# Changing a minibinder against a gamma-glutamylcyclotransferase family protein

Our target was a gamma-glutamylcyclotransferase family protein from Calditerrivibrio nitroreducens.

Target sequence: MKGALDTVEETKEKIFVYGTLKKGKQFNYLLSKAKFIGDAETVERYSLYFDGIPYLVKSDEVSYVKGEVYDIDSEMLKMIDAFEDHPNYYVREKIKVKLTGGDILSVWAYFFPEKRGKLIETGEY

Starting minibinder: MTDEEKIEVVFNLNEILIELSRVSGIPIQELLFEIFTLMEEENISKEEAKEIFEKLYEEYKNQ

Co-folded model of the target and the binder:
């Protein structure tokens, strides 16, 4: 059967966004064709900084970071990688996040290697 | 600008944006915010936006 076509389109990545890609923020339109999954927060503590844009930093464990999960296809992941200049600026890694309903998902999140700017103590941009 | 026009700019200009970001230290997101504002207010084309980025790249590269 040639049904593998739909499987390729259904093989999607999940991305956790915490910054300018969030609903109501400057670049959410880059996710206009993505399926919104839900609001979430990180299972592990990280730190969120702000210097014109937010920077998620792994090494300081300040807060559970709040954000949004989207399903995206491979084409959209490629565009978001370019937008984030991955892996030369932000580096994406798989992390665990907990949806508002309690489900835990493994999702991509973009990290910055060092602190930059002012700490957002709440973990929410 | 429409969301589709903005997406086209992001996708088609990513190479020069990456290079400019590296030499300037300015994040791609800030460069995009500025150029979209300029394109809307000054009615510059995508091609003119690319030329602006290329000129800025050369300026930063030669500092």
């Amino acid at each position: 059967m040639k049904g593998a076509l739909d499987t390729v389109e259904e093989t999607k990545e999940k991305i956790f966004v915490y910054g300018t890609l969030k609903k109501g923020k400057q670049f959410n339109y880059l996710l206009s064709k993505a399926k919104f999954i839900g609001d979430a927060e990180t299972v592990e503590r990280y730190s969120l900084y702000f210097d014109g844009i937010p920077y998620l930093v792994k090494s300081d464990e300040v807060s559970y970071v709040k954000g949004e999960v989207y399903d995206i296809d491979s084409e959209m992941l490629k565009m978001i990688d370019a937008f984030e200049d991955h892996p030369n600026y932000y580096v994406r890694e798989k992390i665990k996040v907990k949806l508002t309903g309690g489900d835990i998902l493994s999702v991509w999140a973009y990290f910055f290697p060092e602190k930059r700017g002012k700490l957002i103590e709440t973990g929410e941009y | 600008m429409t969301d589709e026009e903005k997406i086209e700019v992001v996708f088609n200009l990513n190479e020069i944006l990456i290079e400019l970001s590296r030499v300037s230290g300015i994040p791609i997101q800030e460069l995009l915010f500025e150029i979209f504002t300029l394109m809307e207010e000054e009615n510059i084309s995508k091609e003119e936006a690319k030329e602006i980025f290329e000129k800025l790249y050369e300026e930063y590269k030669n500092q």

Every structure and binding outcome here was predicted by computer, and none was measured.

## Q29W and F36Y

Q29W with F36Y versus the starting design: a large advantage to the start in predicted binding. The binder's Q29, on helix 2, had hydrogen-bonded to target T20 and E84 and packed against F27, I53 and F83, while its F36 only grazed the target. The mutant could not be placed reliably. Tryptophan may have been too bulky, but we could not separate the changes.

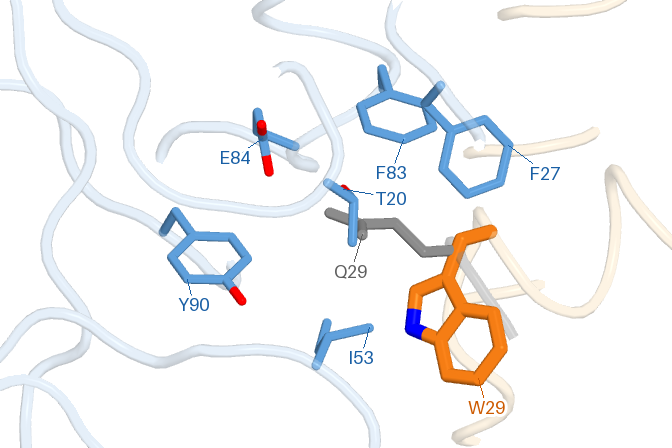
Q29W near target T20, F27, I53, F83 and E84, with the old side chain gray, the new one orange and target residues blue. These views use one predicted model apiece and draw its polar contacts as dashes; the discussion ignores those that don't recur across predictions.

## V10A

Introduced into the starting design, V10A produced a loss in predicted binding. The valine, on helix 1, had rested against target L30, and with alanine no dependable pose emerged. Trimming two methyl groups probably removed useful hydrophobic packing.

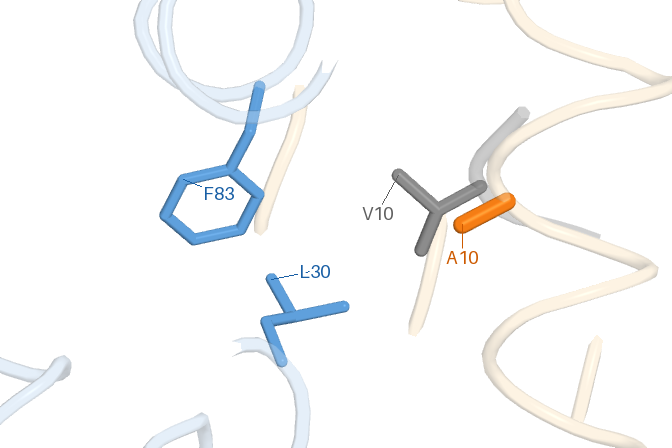
V10A beside target L30 and F83.

## F11I

The F11I mutant's predicted engagement with the target intensified, and it became the current lead. On helix 1, phenylalanine had packed against target M79, whereas isoleucine only brushed it. Less contact hardly explains a gain, though a smaller side chain may have let the helix settle more comfortably.

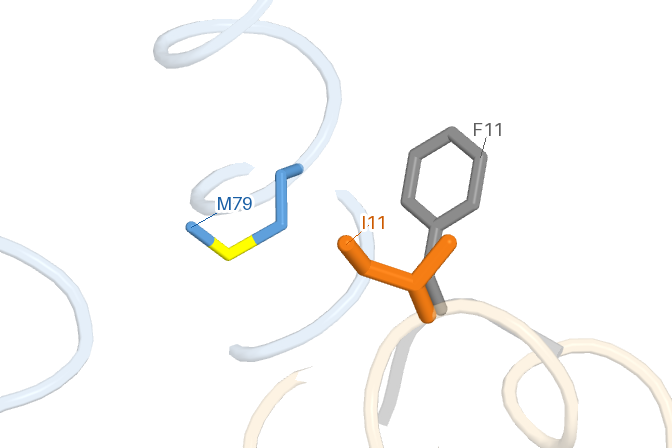
F11I beside target M79.

## V10A and F33Y

When V10A and F33Y were applied to the current lead, predicted binding went down sharply. The binder's V10 had packed on target L30, its F33 had skimmed target F27, and now the docking was uncertain. V10A had already hurt alone, so the new hydroxyl's role remained unclear.

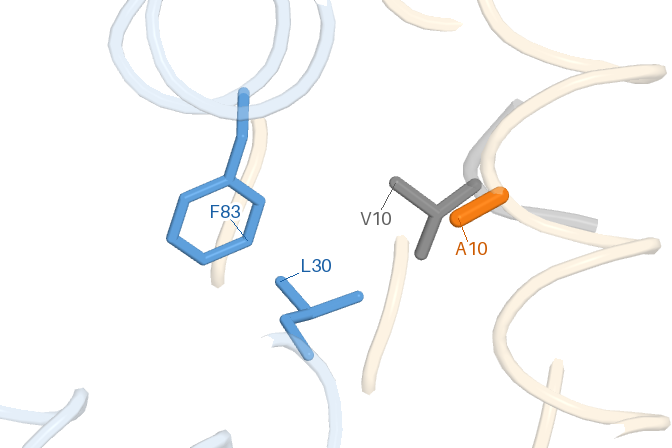
V10A, from the double mutant, near target L30 and F83.

## F36Y

With F36Y introduced alone, predicted affinity fell. This helix 2 phenylalanine had made only glancing contact with target F27 and Y29, while tyrosine packed against Y29 and hydrogen-bonded to it. So why the loss? The contacts did not say, but a hydrogen bond need not repay the cost of taking a hydroxyl out of water.

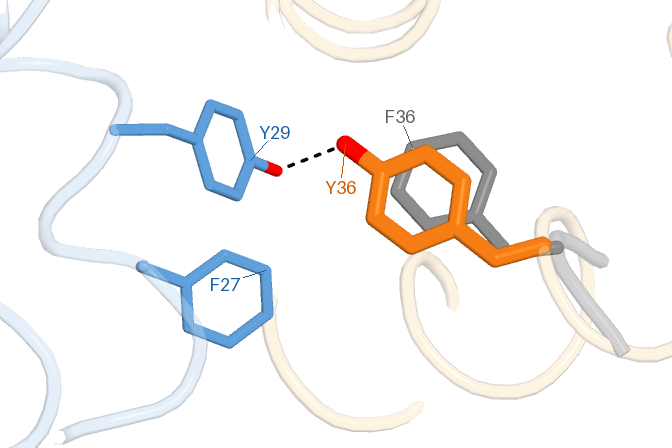
F36Y beside target F27 and Y29.

## Q29V

Q29V versus the current lead: in the model, a wide advantage to the lead. The binder's glutamine had hydrogen-bonded to target T20 and nestled among F27, I53 and F83. Valine left no trustworthy pose, presumably because it has neither the reach nor the amide for this site.

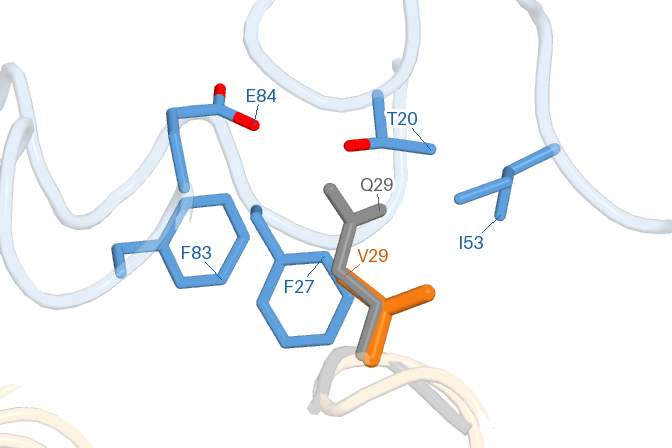
Q29V among target T20, F27, I53, F83 and E84.

## F33M

Introduced into the current lead, F33M produced a large gain in predicted binding. The phenylalanine on helix 2 had scarcely reached target F27, but methionine packed against both Q26 and F27. A flexible chain probably followed this target loop better than a rigid ring. This mutant, carrying F11I and F33M, took over as lead.

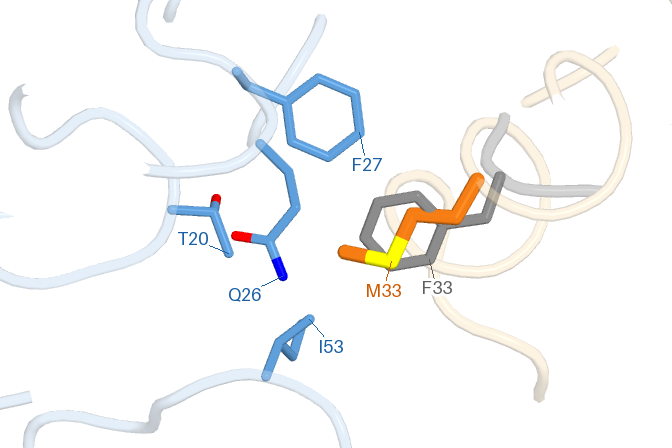
F33M near target Q26 and F27.

## D3Y

The D3Y mutant's engagement with the target likely faded. Early in helix 1, aspartate had leaned on target Y29, whereas tyrosine lay against target L30 and K33.

The neighbours shifted too. The binder's I7 and V10 left target Y29 and L30 for M79, its E4 gained a salt bridge to target K33, and its R22 lost one to target D85. The ring seemed to have drawn the helix into a less favorable position.

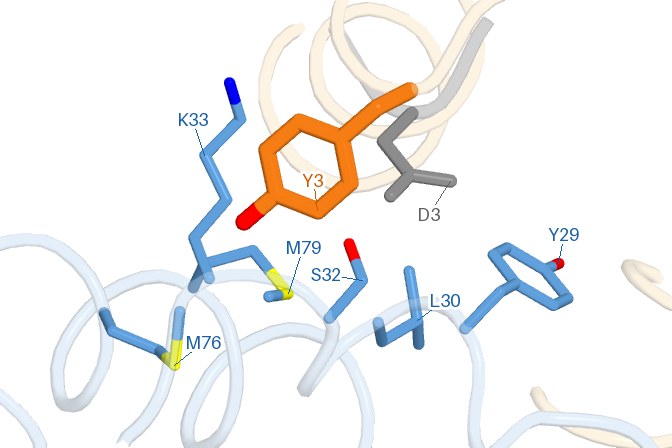
D3Y near target Y29, L30, K33 and M79, with the old binder laid onto the new pose.

## I11Y and Q29D

When I11Y and Q29D were applied together, modelled binding dropped steeply. The binder's I11 had packed on target M79, its Q29 had hydrogen-bonded to target T20 and E84, and the mutant found no convincing pose. A short acid near E84 could be repelled, although the bulky tyrosine might also have contributed.

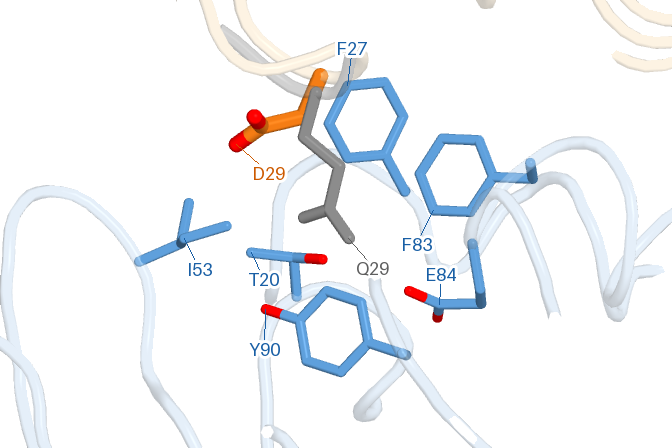
Q29D among target T20, F27, I53, F83 and E84.

## D3G and M33S

With D3G and M33S introduced, predicted affinity fell a long way. Glycine kept only a trace of the contact with target Y29, and serine did likewise with Q26 and F27. The binder's I7 and V10 also came off target Y29 and L30, though its E4 gained a salt bridge to target K33. Both helices lost packing, so either change could have been responsible.

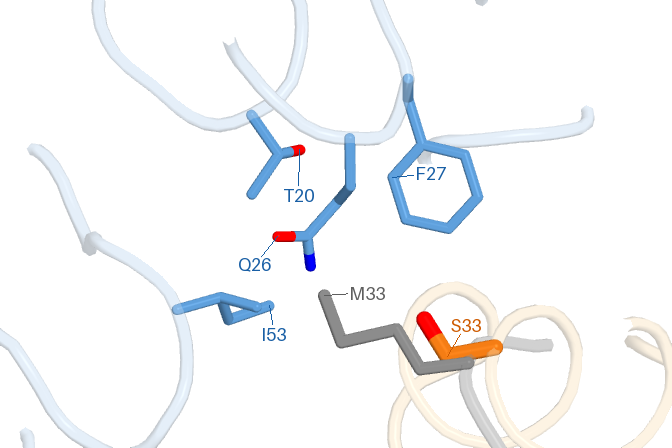
M33S near target Q26 and F27.

## E30L

E30L versus the current lead: a predicted tie, so the lead stayed. The glutamate on helix 2 had hovered at the edge of target D51, G52 and I53. Leucine packed against G52 and I53, but that extra contact apparently counted for little.

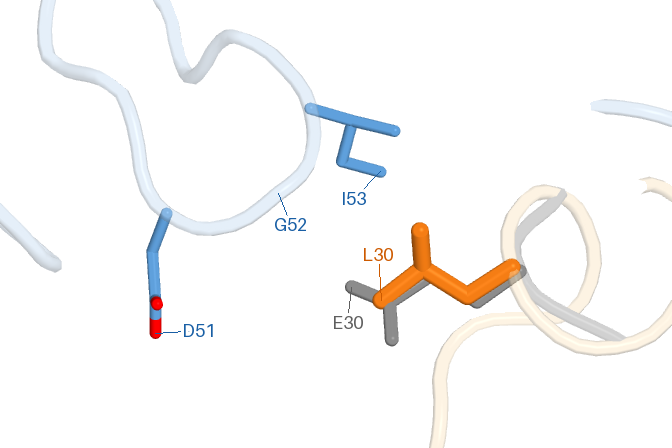
E30L beside target D51, G52 and I53.

## I28F

Introduced into the current lead, I28F produced a heavy loss in predicted binding. Isoleucine, near the start of helix 2, had packed against target D85. With phenylalanine the model could not settle on a complex, which suggested too little room for a ring.

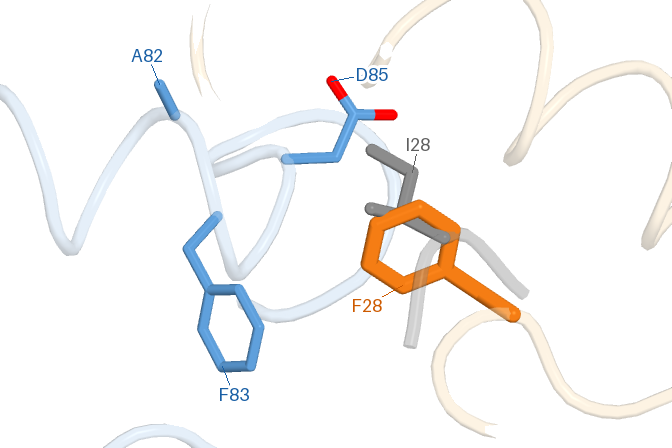
I28F near target A82, F83 and D85.

## I7V and E30L

The engagement of the I7V and E30L mutant likely remained steady, and neither change was kept. Valine on helix 1 preserved isoleucine's packing on target Y29, while leucine again added contact with target G52 and I53. Since E30L alone had tied, the shorter side chain at binder position 7 seemed acceptable.

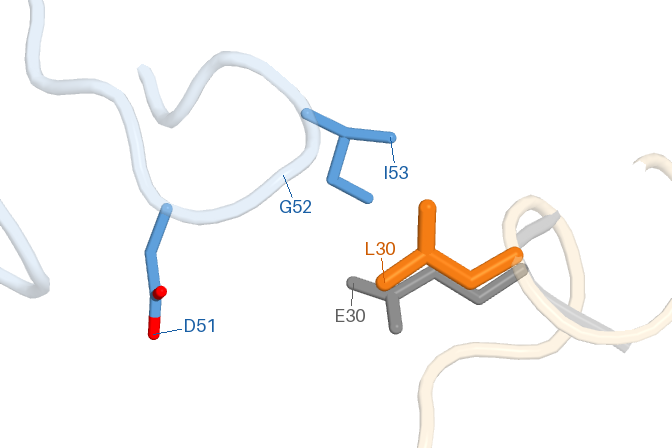
E30L, from the double mutant, beside target D51, G52 and I53.

## Q29E and L32V

When Q29E and L32V were applied, predicted binding plunged, and no reliable pose remained. Glutamate has glutamine's shape, but it replaced an amide that hydrogen-bonded to target T20 and E84 with a negative charge. Valine shortened a helix 2 leucine that had packed on target F27 and F83. Either could have unseated the binder.

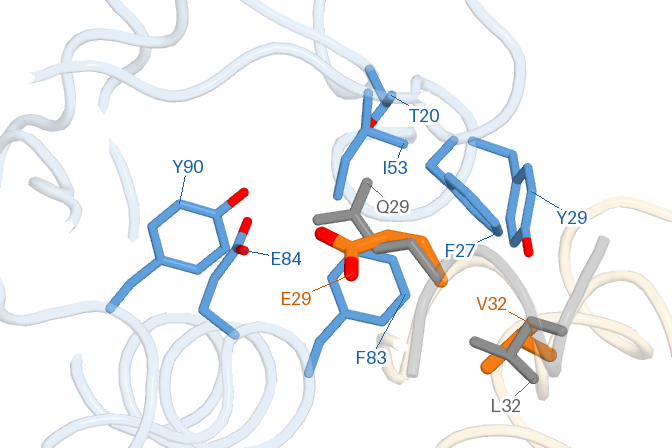
Q29E and L32V near target T20, F27, F83 and E84.

## E30R and L32M

With E30R and L32M introduced, computed affinity fell markedly. Arginine packed on target I53, which glutamate had only grazed, while methionine kept leucine's contact with target F27 but lost F83.

The binder's Q29 also left F27, and its N14 lost a hydrogen bond to the backbone of target A82. New packing by binder I7 and F36 evidently did not compensate, though we could not blame one change.

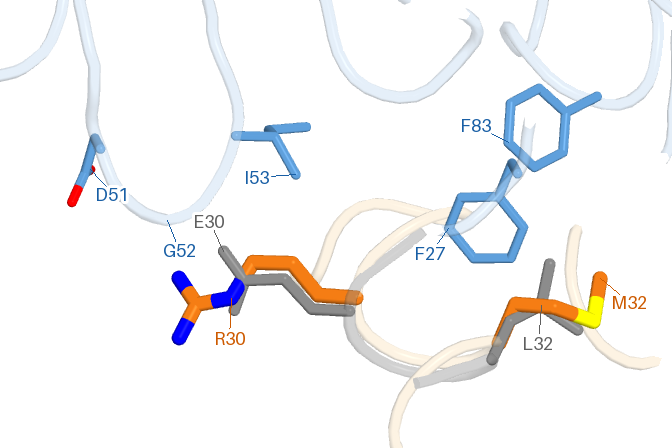
E30R and L32M near target F27, D51, I53 and F83.

## I7V and L32A

I7V with L32A versus the current lead: a large predicted advantage to the lead. Valine still packed on target Y29, but alanine reached only target F27 and lost F83, which the binder's V10 and I28 now contacted. Because I7V had been tolerated earlier, suspicion fell on L32A, although it was never tried alone.

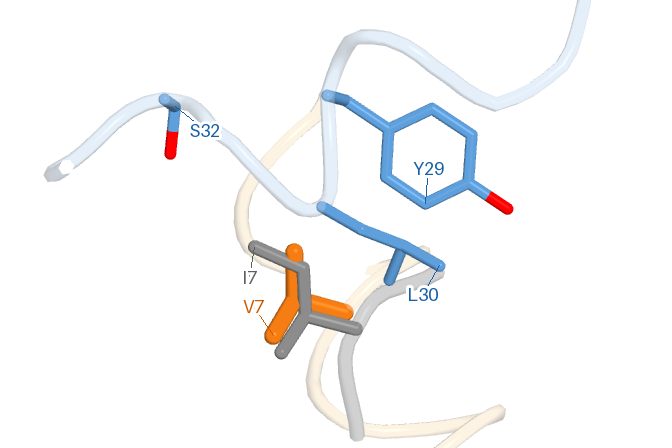
I7V near target Y29, L30 and S32.

## N14L and I18T

Introduced together into helix 1, N14L and I18T produced a gain in predicted binding. Leucine gave up asparagine's hydrogen bond to the backbone of target A82 but still packed there. Threonine, like isoleucine, only skimmed target D85. Meanwhile, binder I7 gained packing on target L30, and binder I11 lost it on M79.

Perhaps leucine suited the small, nonpolar alanine, or threonine the nearby acid. Neither was isolated, and both went forward in the current lead.

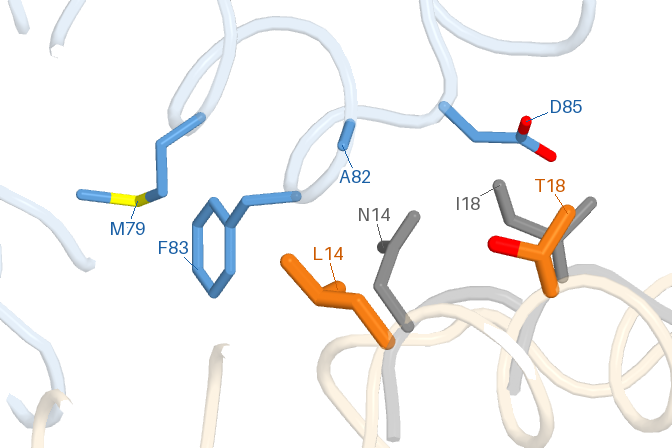
N14L and I18T near target M79, A82, F83 and D85.

## I7A

The I7A mutant's engagement likely stayed level, and the lead was unchanged. Isoleucine had packed on target Y29 and L30, which alanine scarcely reached. That packing was apparently dispensable here.

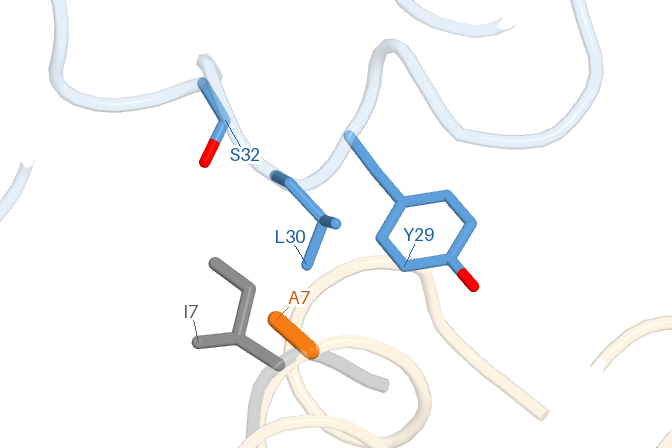
I7A near target Y29, L30 and S32.

## S45T

When S45T was applied, predicted binding stayed flat, and we kept the serine. Neither residue in this binder loop made lasting contact with the target, so the extra methyl group probably had nothing to act on.

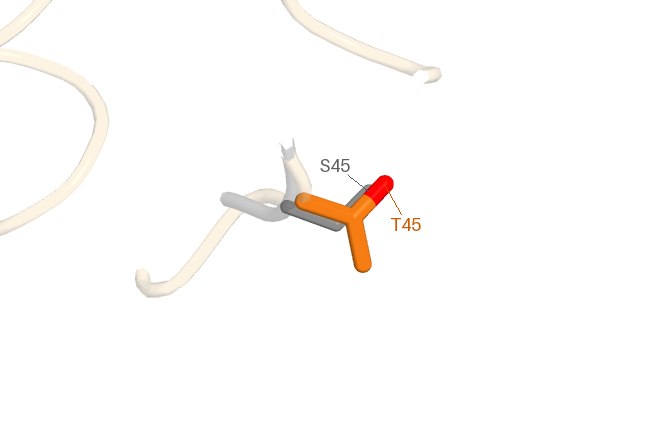
S45T, with no target residue close enough to be drawn.

## F11I, N14L, I18T and F33M together

The best design carried these four changes. It had a confidently modelled interface and was predicted to bind far better than the start.

Final sequence: MTDEEKIEVVINLLEILTELSRVSGIPIQELLMEIFTLMEEENISKEEAKEIFEKLYEEYKNQ

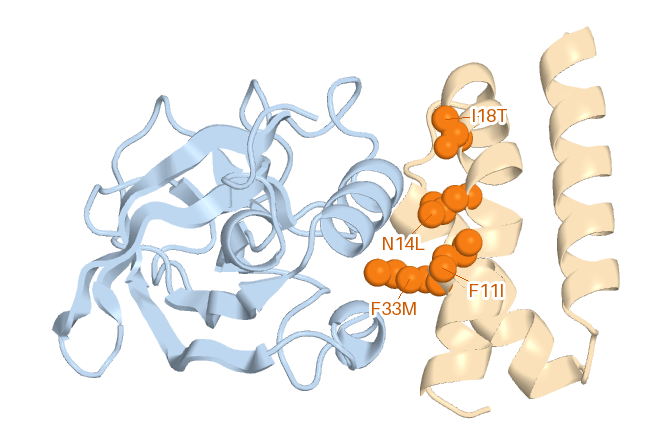
The final complex, with the target pale blue, the binder pale orange and side chains that differ from the start as orange spheres.

So what did this target want? On binder helix 2, the predictions favored glutamine at 29, offering a neutral amide to target T20 and E84 while packing among F27, I53 and F83. Around it, they favored isoleucine at 28 against target D85, leucine at 32 across F27 and F83, and flexible methionine at 33 along Q26 and F27. Every mutant that replaced Q29 or L32 fared far worse, though only Q29V was a single change.

On helix 1, they favored valine at 10 against target Y29 and L30, isoleucine over phenylalanine at 11, and the pairing of leucine at 14 with threonine at 18. The binder's D3 stayed against target Y29, and its R22 kept the salt bridge to D85.

Binder positions 7, 30 and 45 tolerated some change without predicted benefit. What the predictions argued against was shrinking V10, putting a ring at 3 or 28, or adding a hydroxyl at 36, even where the change made new contacts.